The target was a phosphoribosyltransferase domain-containing protein from Bacillaceae.

Target sequence: MRNYSLYRYNSFLKEILATFKYRGDTIIASYFSQKLFDTYQAFFSNAYVICIPLSKERLHERGFNQAELLVEGWPNKEYVHLLMKNERSKQSKKSRRLRLQSFQDNPFFIEKQNIDLSLNNIVLVDDIYTTGTTIRQAAIVLKQAGANQIFSITIAR

Starting minibinder sequence: DEEEVEAEIELFVDLRPALLDKFKDDLEEFIRIMGRFYKGFAKDNKDREPAYKVMEEFEKLFKELEKEVEEREKRRQ

The predicted pose of the binder on its target:
């Protein structure tokens, strides 16, 4: 699985992304949206676009999902809403027996699958690629659901 | 490496006029926002030659904007 990022994640990008993440600045969002779209169009056209979701608790705290803001204005996108994320505390409470069985926690799941994921490659969209844990966890669930190749694009790495 | 710095310069330059237009009635907020971006850029790139020219340009800009804010405060009393 391969990640493609626009910029390095440094002090400069950290300040810009903080402004984007917590203030919802449409100017910053539009700039990154266009740059990511150019990457998508150049390398991943016709791929399904799936944004890394926030948990419900996280979405309530922030008020919006930055990844969704990045793609919502893309022309002719095939944006797919399959992936959901549990809160870690709720997952831990529900999965106490699984933790005793040494299962690896994965907060992502698919609630309803109404498309054939094998028909196209998938591009996952997120703002930052750090260790890749989030992207790998999402990819595991999508692979189990029949996904073909999975790539990711992010603003920074 | 120079390509990364040039990409960051392009990003900073491209965001400036749009953010200045958005905050034309709140130059203090514009200065705070762009100042945070500039501090991050300077921290990462202070030892790189392409960055020196950009840093001089932005320091001049910030001084001019600070003067304008001070002049506006004087007119308010």
């Amino acid at each position: 699985m391969r990640n493609y990022s626009l910029y390095r994640y440094n002090s400069f990008l950290k300040e810009i992304l903080a402004t984007f993440k917590y203030r919802g600045d449409t100017i910053i969002a539009s700039y990154f949206s266009q740059k990511l779209f150019d990457t998508y169009q150049a390398f991943f056209s016709n791929a399904y676009v799936i944004c890394i979701p926030l948990s419900k608790e996280r979405l309530h705290e922030r008020g919006f999902n930055q990844a969704e803001l990045l793609v919502e204005g893309w022309p002719n996108k095939e944006y797919v809403h399959l992936l959901m994320k549990n809160e870690r505390s709720k997952q831990s409470k529900k999965s106490r027996r699984l933790r005793l069985q040494s299962f690896q926690d994965n907060p992502f799941f698919i609630e309803k699958q109404n498309i054939d994921l094998s028909l196209n490659n998938i591009v996952l969209v997120d703002d930052i690629y750090t260790t890749g844990t989030t992207i790998r966890q999402a990819a595991i669930v999508l692979k189990q659901a029949g996904a073909n190749q999975i790539f990711s694009i992010t603003i920074a790495r | 490496d120079e390509e990364e710095v040039e990409a960051e310069i392009e990003l900073f330059v491209d965001l400036r006029p749009a953010l200045l237009d958005k905050f034309k009635d709140d130059l203090e907020e514009f200065i705070r926002i762009m100042g945070r971006f500039y501090k991050g850029f300077a921290k990462d790139n202070k030892d790189r030659e392409p960055a020196y020219k950009v840093m001089e340009e932005f320091e001049k800009l910030f001084k001019e904007l600070e003067k304008e804010v001070e002049e506006r405060e004087k007119r308010r009393q």

Nothing was measured in the laboratory, and every structure and outcome was a computational prediction.

In trial 1, the binder mutation Phe12Leu in helix 1 was predicted to be beneficial. Both side chains packed against the target's own Phe12, so the contacts did not explain the gain, although the smaller leucine may have fitted more easily against that ring. The variant became the reference, the best design so far, on which each new trial was built and against which it was judged.

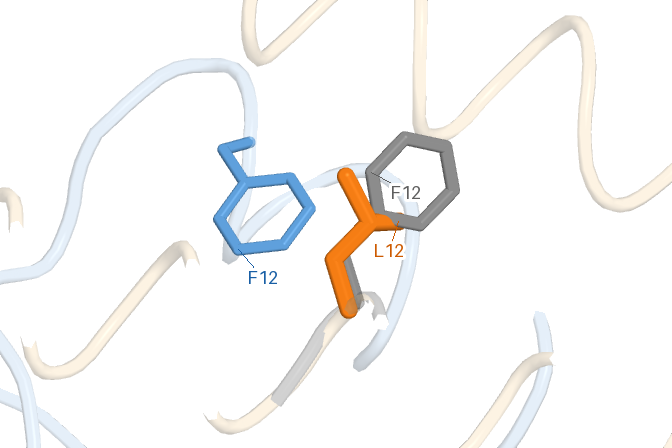
Binder Phe12Leu beside target Phe12, with the old side chain in gray, the new one in orange and the target in blue. Throughout, dashed lines are the polar contacts of just the one model drawn; the text goes by what most predictions agree on, which may be fewer bonds.

Trial 2 introduced Glu8Asp/Ala18Leu in helix 1, and predicted affinity was higher. Like the glutamate, Asp8 formed a salt bridge with target Arg8, hydrogen-bonded to target Asn10 and lay against target Phe12. Leu18 met target Ile27, as the alanine had, but offered more nonpolar surface. Binder Leu11 and Phe37 picked up contacts with target Leu13 and Ile28, respectively, while binder Arg36 stopped packing against target Glu15. The trial could not separate the two mutations, and both were carried forward.

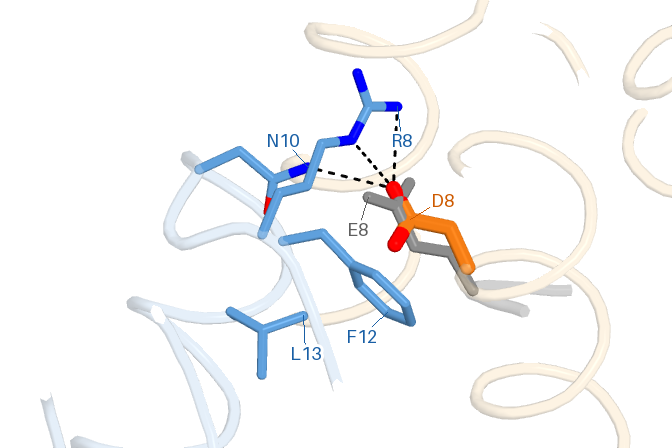
Glu8Asp with target Arg8, Asn10, Phe12 and Leu13.

Asn45Tyr, in trial 3, was predicted to be advantageous. Asn45 in helix 2 had hydrogen-bonded to target Arg8, whereas the tyrosine bonded to Asn10 in the same target loop. Binder Lys43 also came to rest against target Ser11. These additions may have outweighed the loss of the salt bridge from binder Asp8 to target Arg8 and the new proximity of binder Arg32 to target Arg23, both positively charged. Tyr45 joined the reference.

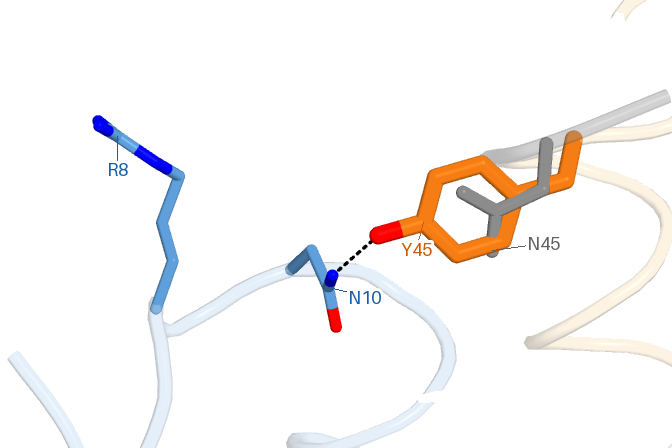
Asn45Tyr with target loop residues Arg8 and Asn10.

The Leu11Phe variant of trial 4 was expected to be a weaker binder and was not kept. From helix 1, Leu11 had reached into a hydrophobic patch formed by target Tyr7, Phe12, Leu13, Ile16, Tyr31 and Phe32. Phenylalanine retained all of these except Leu13, but neighbouring binder Leu15 lost touch with target Ile16 and Tyr31. The bulkier ring probably disturbed the local fit, at a cost that a new salt bridge between binder Arg36 and target Glu15 did not offset.

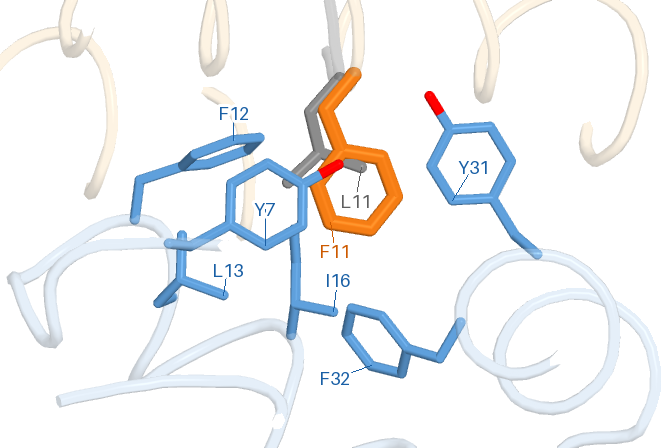
Leu11Phe among target Tyr7, Phe12, Leu13, Ile16, Tyr31 and Phe32.

Trial 5 made the reversion Asp8Glu, and predicted affinity was much lower. Glutamate preserved the hydrogen bond to target Asn10 and the packing against target Phe12, and also reached target Leu13, while binder Arg36 paired with target Glu15. These contacts did not account for so large a drop. The result suggested that the shorter acid had contributed in trial 2, though Tyr45 had been absent then. Asp8 was retained.

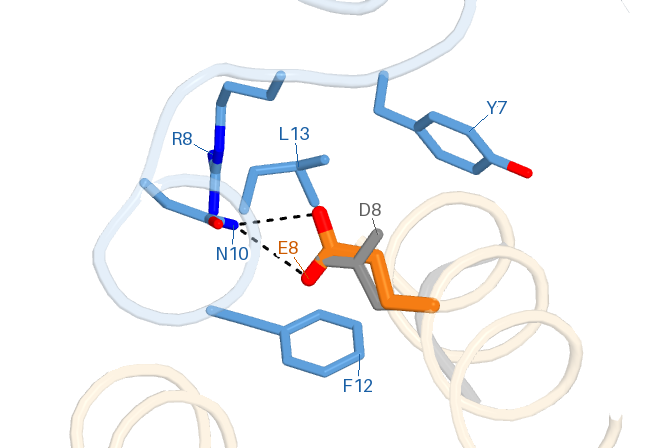
Asp8Glu with target Tyr7, Arg8, Asn10, Phe12 and Leu13.

In trial 6, Asp8Met was predicted to be deleterious. Methionine lay against target Tyr7, Phe12 and Leu13 but gave up the hydrogen bond to target Asn10. Binder Leu11 lost its contacts with target Tyr7 and Leu13, and binder Glu4 no longer packed against target Arg8. Since glutamate had kept the hydrogen bond and fared worse still, side-chain length seemed a likelier shared cause than the loss of that bond. The reference was unchanged.

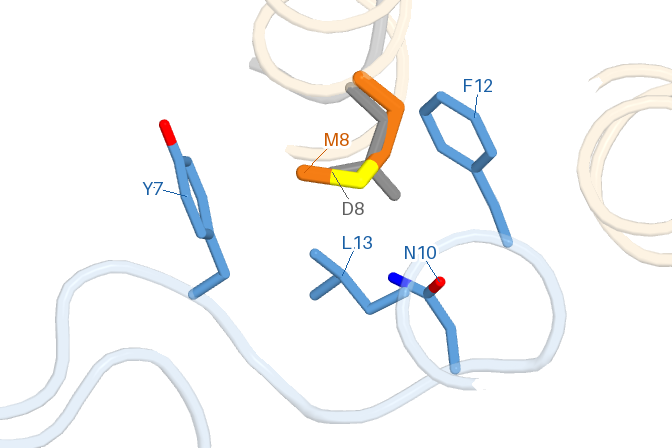
Asp8Met with target Tyr7, Asn10, Phe12 and Leu13.

Trial 7 combined Leu15His/Phe37Asn, which was predicted to be severely damaging. In the reference, Leu15 in helix 1 covered target Ile16 and Tyr31, and Phe37 in helix 2 spanned target Phe12, Glu15, Ile16, Thr19 and Ile28. The variant could not be placed reliably on the target, so its contacts were unknown. More polar side chains probably suited this largely hydrophobic surface poorly, but neither mutation could be blamed individually. Both were discarded.

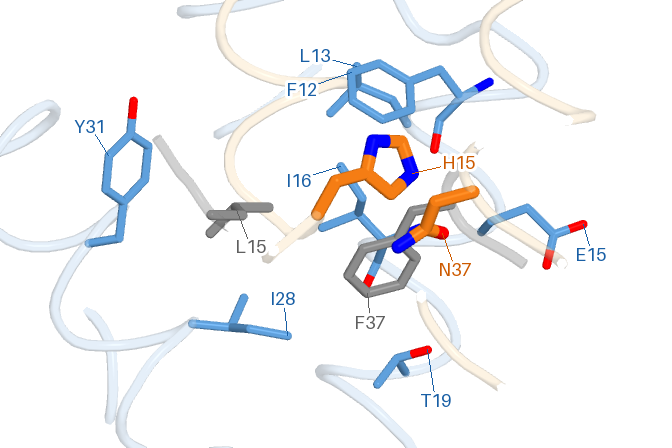
Leu15His/Phe37Asn, overlaid on the reference pose, with target Phe12, Leu13, Glu15, Ile16, Thr19, Ile28 and Tyr31.

With Phe41Tyr in trial 8, the design was expected to be a much weaker binder. Either ring at this helix 2 position rested against target Phe12. Elsewhere, binder Phe37 lost contact with target Ile28, and binder Arg32 moved away from target Arg23. The added hydroxyl found no hydrogen-bond partner on the target and may have been costly to bury, although the modest contact changes left the size of the effect unexplained. Phe41 stayed.

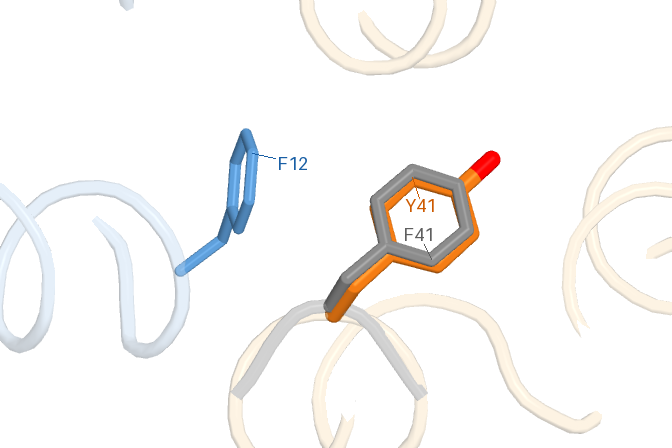
Phe41Tyr beside target Phe12.

Trial 9 tested Asp8Trp, for which predicted affinity was far lower. The small aspartate had bonded to target Asn10 while touching target Phe12, whereas the tryptophan variant yielded no trustworthy binding arrangement. A large indole ring plausibly could not be accommodated there, in keeping with the results for glutamate and methionine. The mutation was dropped.

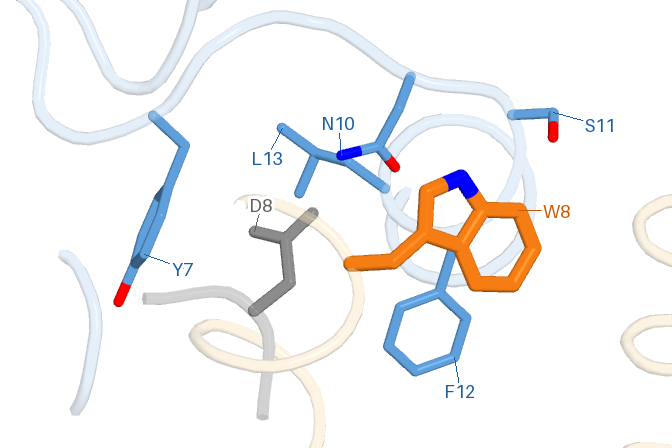
Asp8Trp with target Tyr7, Asn10, Ser11, Phe12 and Leu13.

The pair Ala7Val/Gly40Asn, in trial 10, was predicted to be deleterious. Val7 in helix 1 contacted target Tyr7, just as the alanine had. In helix 2, Gly40 had only grazed target Ser11, Phe12 and Glu15, and asparagine now packed against that serine and glutamate. Binder Arg36 gained a salt bridge to target Glu15, but binder Phe37 parted from target Phe12 and binder Lys43 from target Ser11. A side chain at position 40 may have held helix 2 away from the target, though an effect of Val7 could not be excluded. Neither mutation was kept.

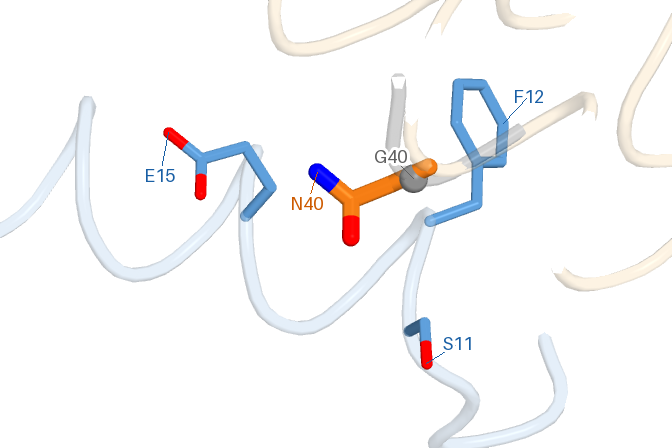
Gly40Asn with target Ser11, Phe12 and Glu15.

In trial 11, Arg32Gln was predicted to be neutral. Arg32 in helix 2 had placed a positive charge near target Arg23, and the uncharged glutamine made no persistent contact with the target. Because separating the like charges brought no evident benefit, any repulsion between them was probably small. The reference kept Arg32.

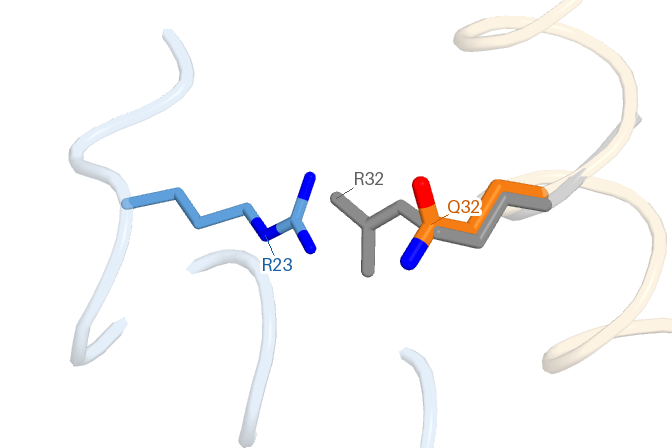
Arg32Gln with target Arg23.

Asp44Gln, in trial 12, was predicted to be tolerated, with little change either way. From helix 2, Asp44 had packed against target Asn10 and Ser11, hydrogen-bonding to that serine's side chain and to the backbone of target Ser11 and Phe12. Glutamine preserved only the Asn10 packing and the bond to the Ser11 backbone. Binder Leu15 also lost target Ile16, and binder Phe37 lost target Phe12. A new salt bridge from binder Asp1 to target Arg8 may have compensated, or the lost contacts may have mattered little. The mutation was not adopted.

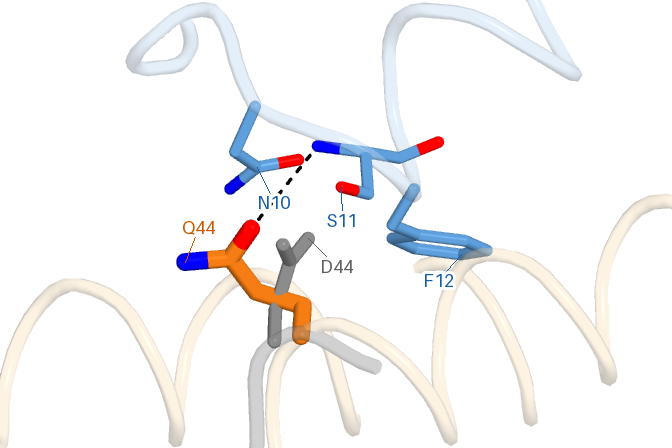
Asp44Gln with target Asn10, Ser11 and Phe12.

Trial 13 introduced Leu11Lys, which was predicted to be strongly deleterious. Lysine still touched target Tyr7 and Phe12 but no longer reached Leu13, Ile16, Tyr31 or Phe32 in the same patch. The salt bridge from binder Glu10 to target Lys35 disappeared, as did the contact of binder Phe37 with target Ile28. A charged amine was presumably a poor match for this nonpolar site, where burial would strip it of water. Leu11 remained in the reference.

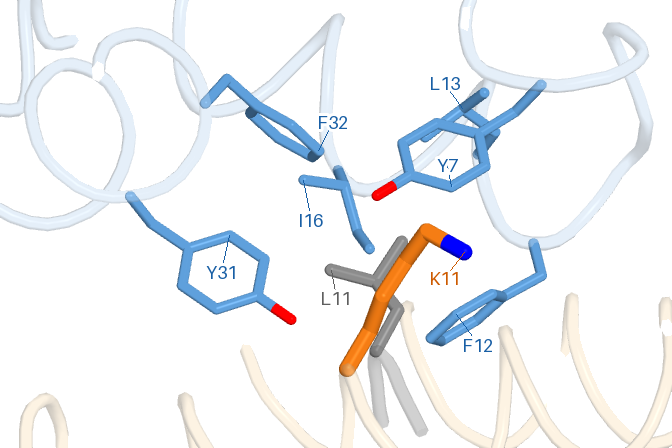
Leu11Lys with target Tyr7, Phe12, Leu13, Ile16, Tyr31 and Phe32.

After Ile33Val in trial 14, predicted affinity was about the same. Ile33 in helix 2 had leaned against target Arg23, and valine, one carbon smaller, made no lasting contact with the target. That packing therefore appeared to contribute little, and the reference was left as it was.

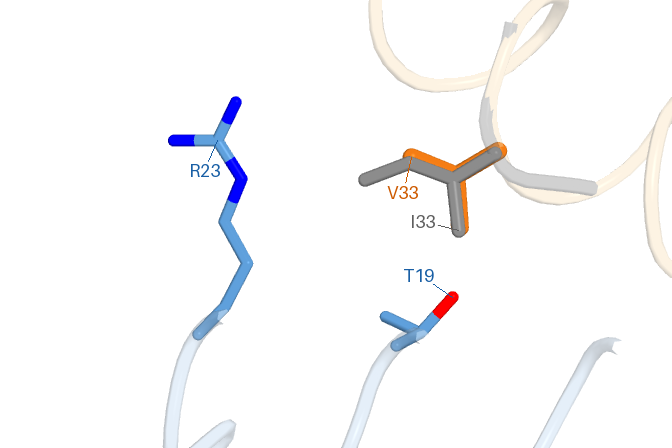
Ile33Val with target Thr19 and Arg23.

In trial 15, Leu18Arg was predicted to be neutral. Arginine maintained the leucine's contact with target Ile27 and extended to target Tyr31. Its aliphatic stem probably stood in for leucine while the charged tip stayed in solvent, an option that lysine at binder position 11 seemed to lack. With no predicted gain, Leu18 was retained.

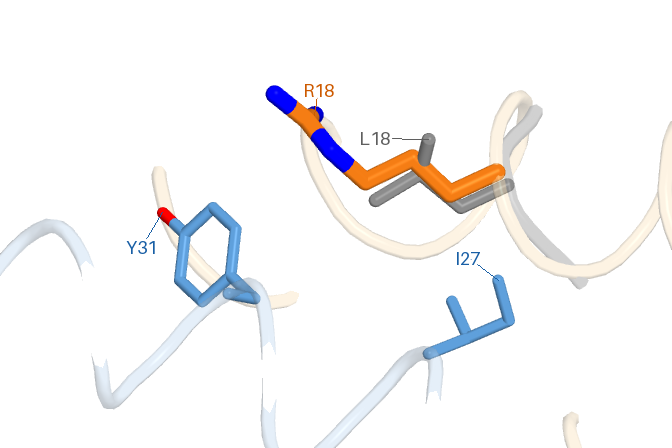
Leu18Arg with target Ile27 and Tyr31.

The Arg32Lys variant of trial 16 was expected to bind about as well as the reference. Lysine preserved the positive charge but, unlike arginine, did not stay near target Arg23 or engage any other target residue consistently. Together with the glutamine result, this suggested that binder position 32 had little influence on the interface. The mutation was not carried forward.

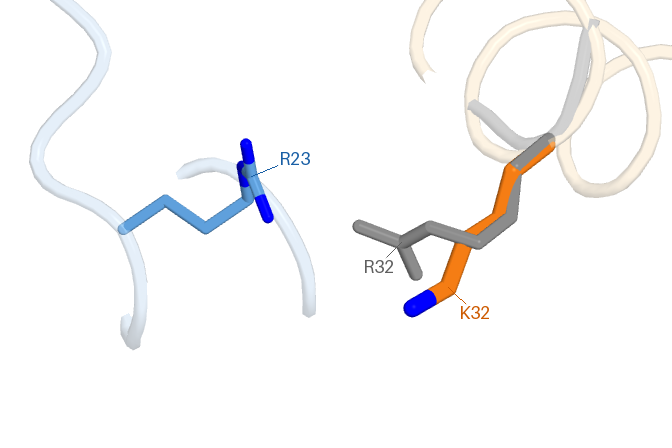
Arg32Lys with target Arg23.

Trial 17 combined Asp8Tyr/Glu29Leu, and predicted affinity was much lower. The mutations removed the helix 1 carboxylate that had bonded to target Asn10 and the helix 2 carboxylate that had formed a salt bridge with target Arg23. The modelled complex was too uncertain for new contacts to be assigned. Earlier results at binder position 8 made the bulky tyrosine a plausible cause, but Glu29Leu was never tested alone. Both mutations were rejected.

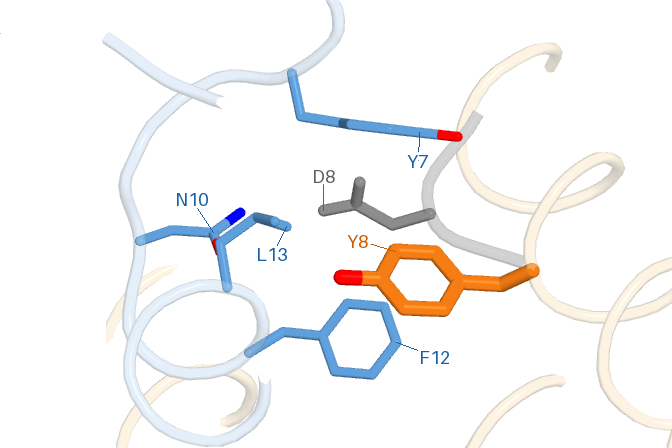
Asp8Tyr, overlaid on the reference pose, with target Tyr7, Asn10, Phe12 and Leu13.

The best design overall was the reference established in trial 3, which carried Glu8Asp/Phe12Leu/Ala18Leu/Asn45Tyr. It was expected to be a much stronger binder than the starting design, and its interface was predicted with confidence.

Final sequence: DEEEVEADIELLVDLRPLLLDKFKDDLEEFIRIMGRFYKGFAKDYKDREPAYKVMEEFEKLFKELEKEVEEREKRRQ

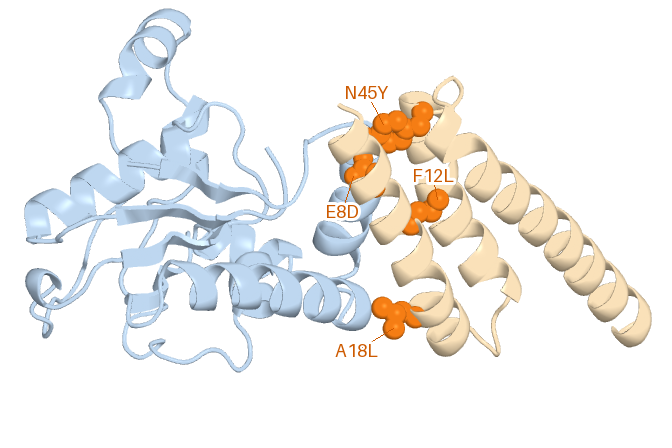
The whole final complex, with the target in pale blue, the binder in pale orange and the side chains that differ from the start as orange spheres.

Taken together, the predictions favored closely fitted nonpolar side chains over the target surface around Phe12, Ile16 and Tyr31. On the binder, this meant leucine rather than phenylalanine at positions 11 and 12, phenylalanine rather than tyrosine at 41, and Leu15 and Phe37, which were tested only together. Near target Asn10, they favored a short aspartate at binder position 8 and a hydrogen-bonding tyrosine at 45. Salt bridges from binder Glu4, Glu10, Lys22 and Glu29 to target Arg8, Lys35, Asp25 and Arg23, respectively, surrounded this core, though their individual value was not established. Binder positions 18, 32, 33 and 44 tolerated the alternatives tried.

The predictions argued against a larger residue at binder position 8, a ring or a positive charge at 11, and added polarity in the hydrophobic core. They also disfavored enlarging binder Ala7 and Gly40 together. For this target, they favored matching the size and polarity of each core side chain to its site over simply adding contacts.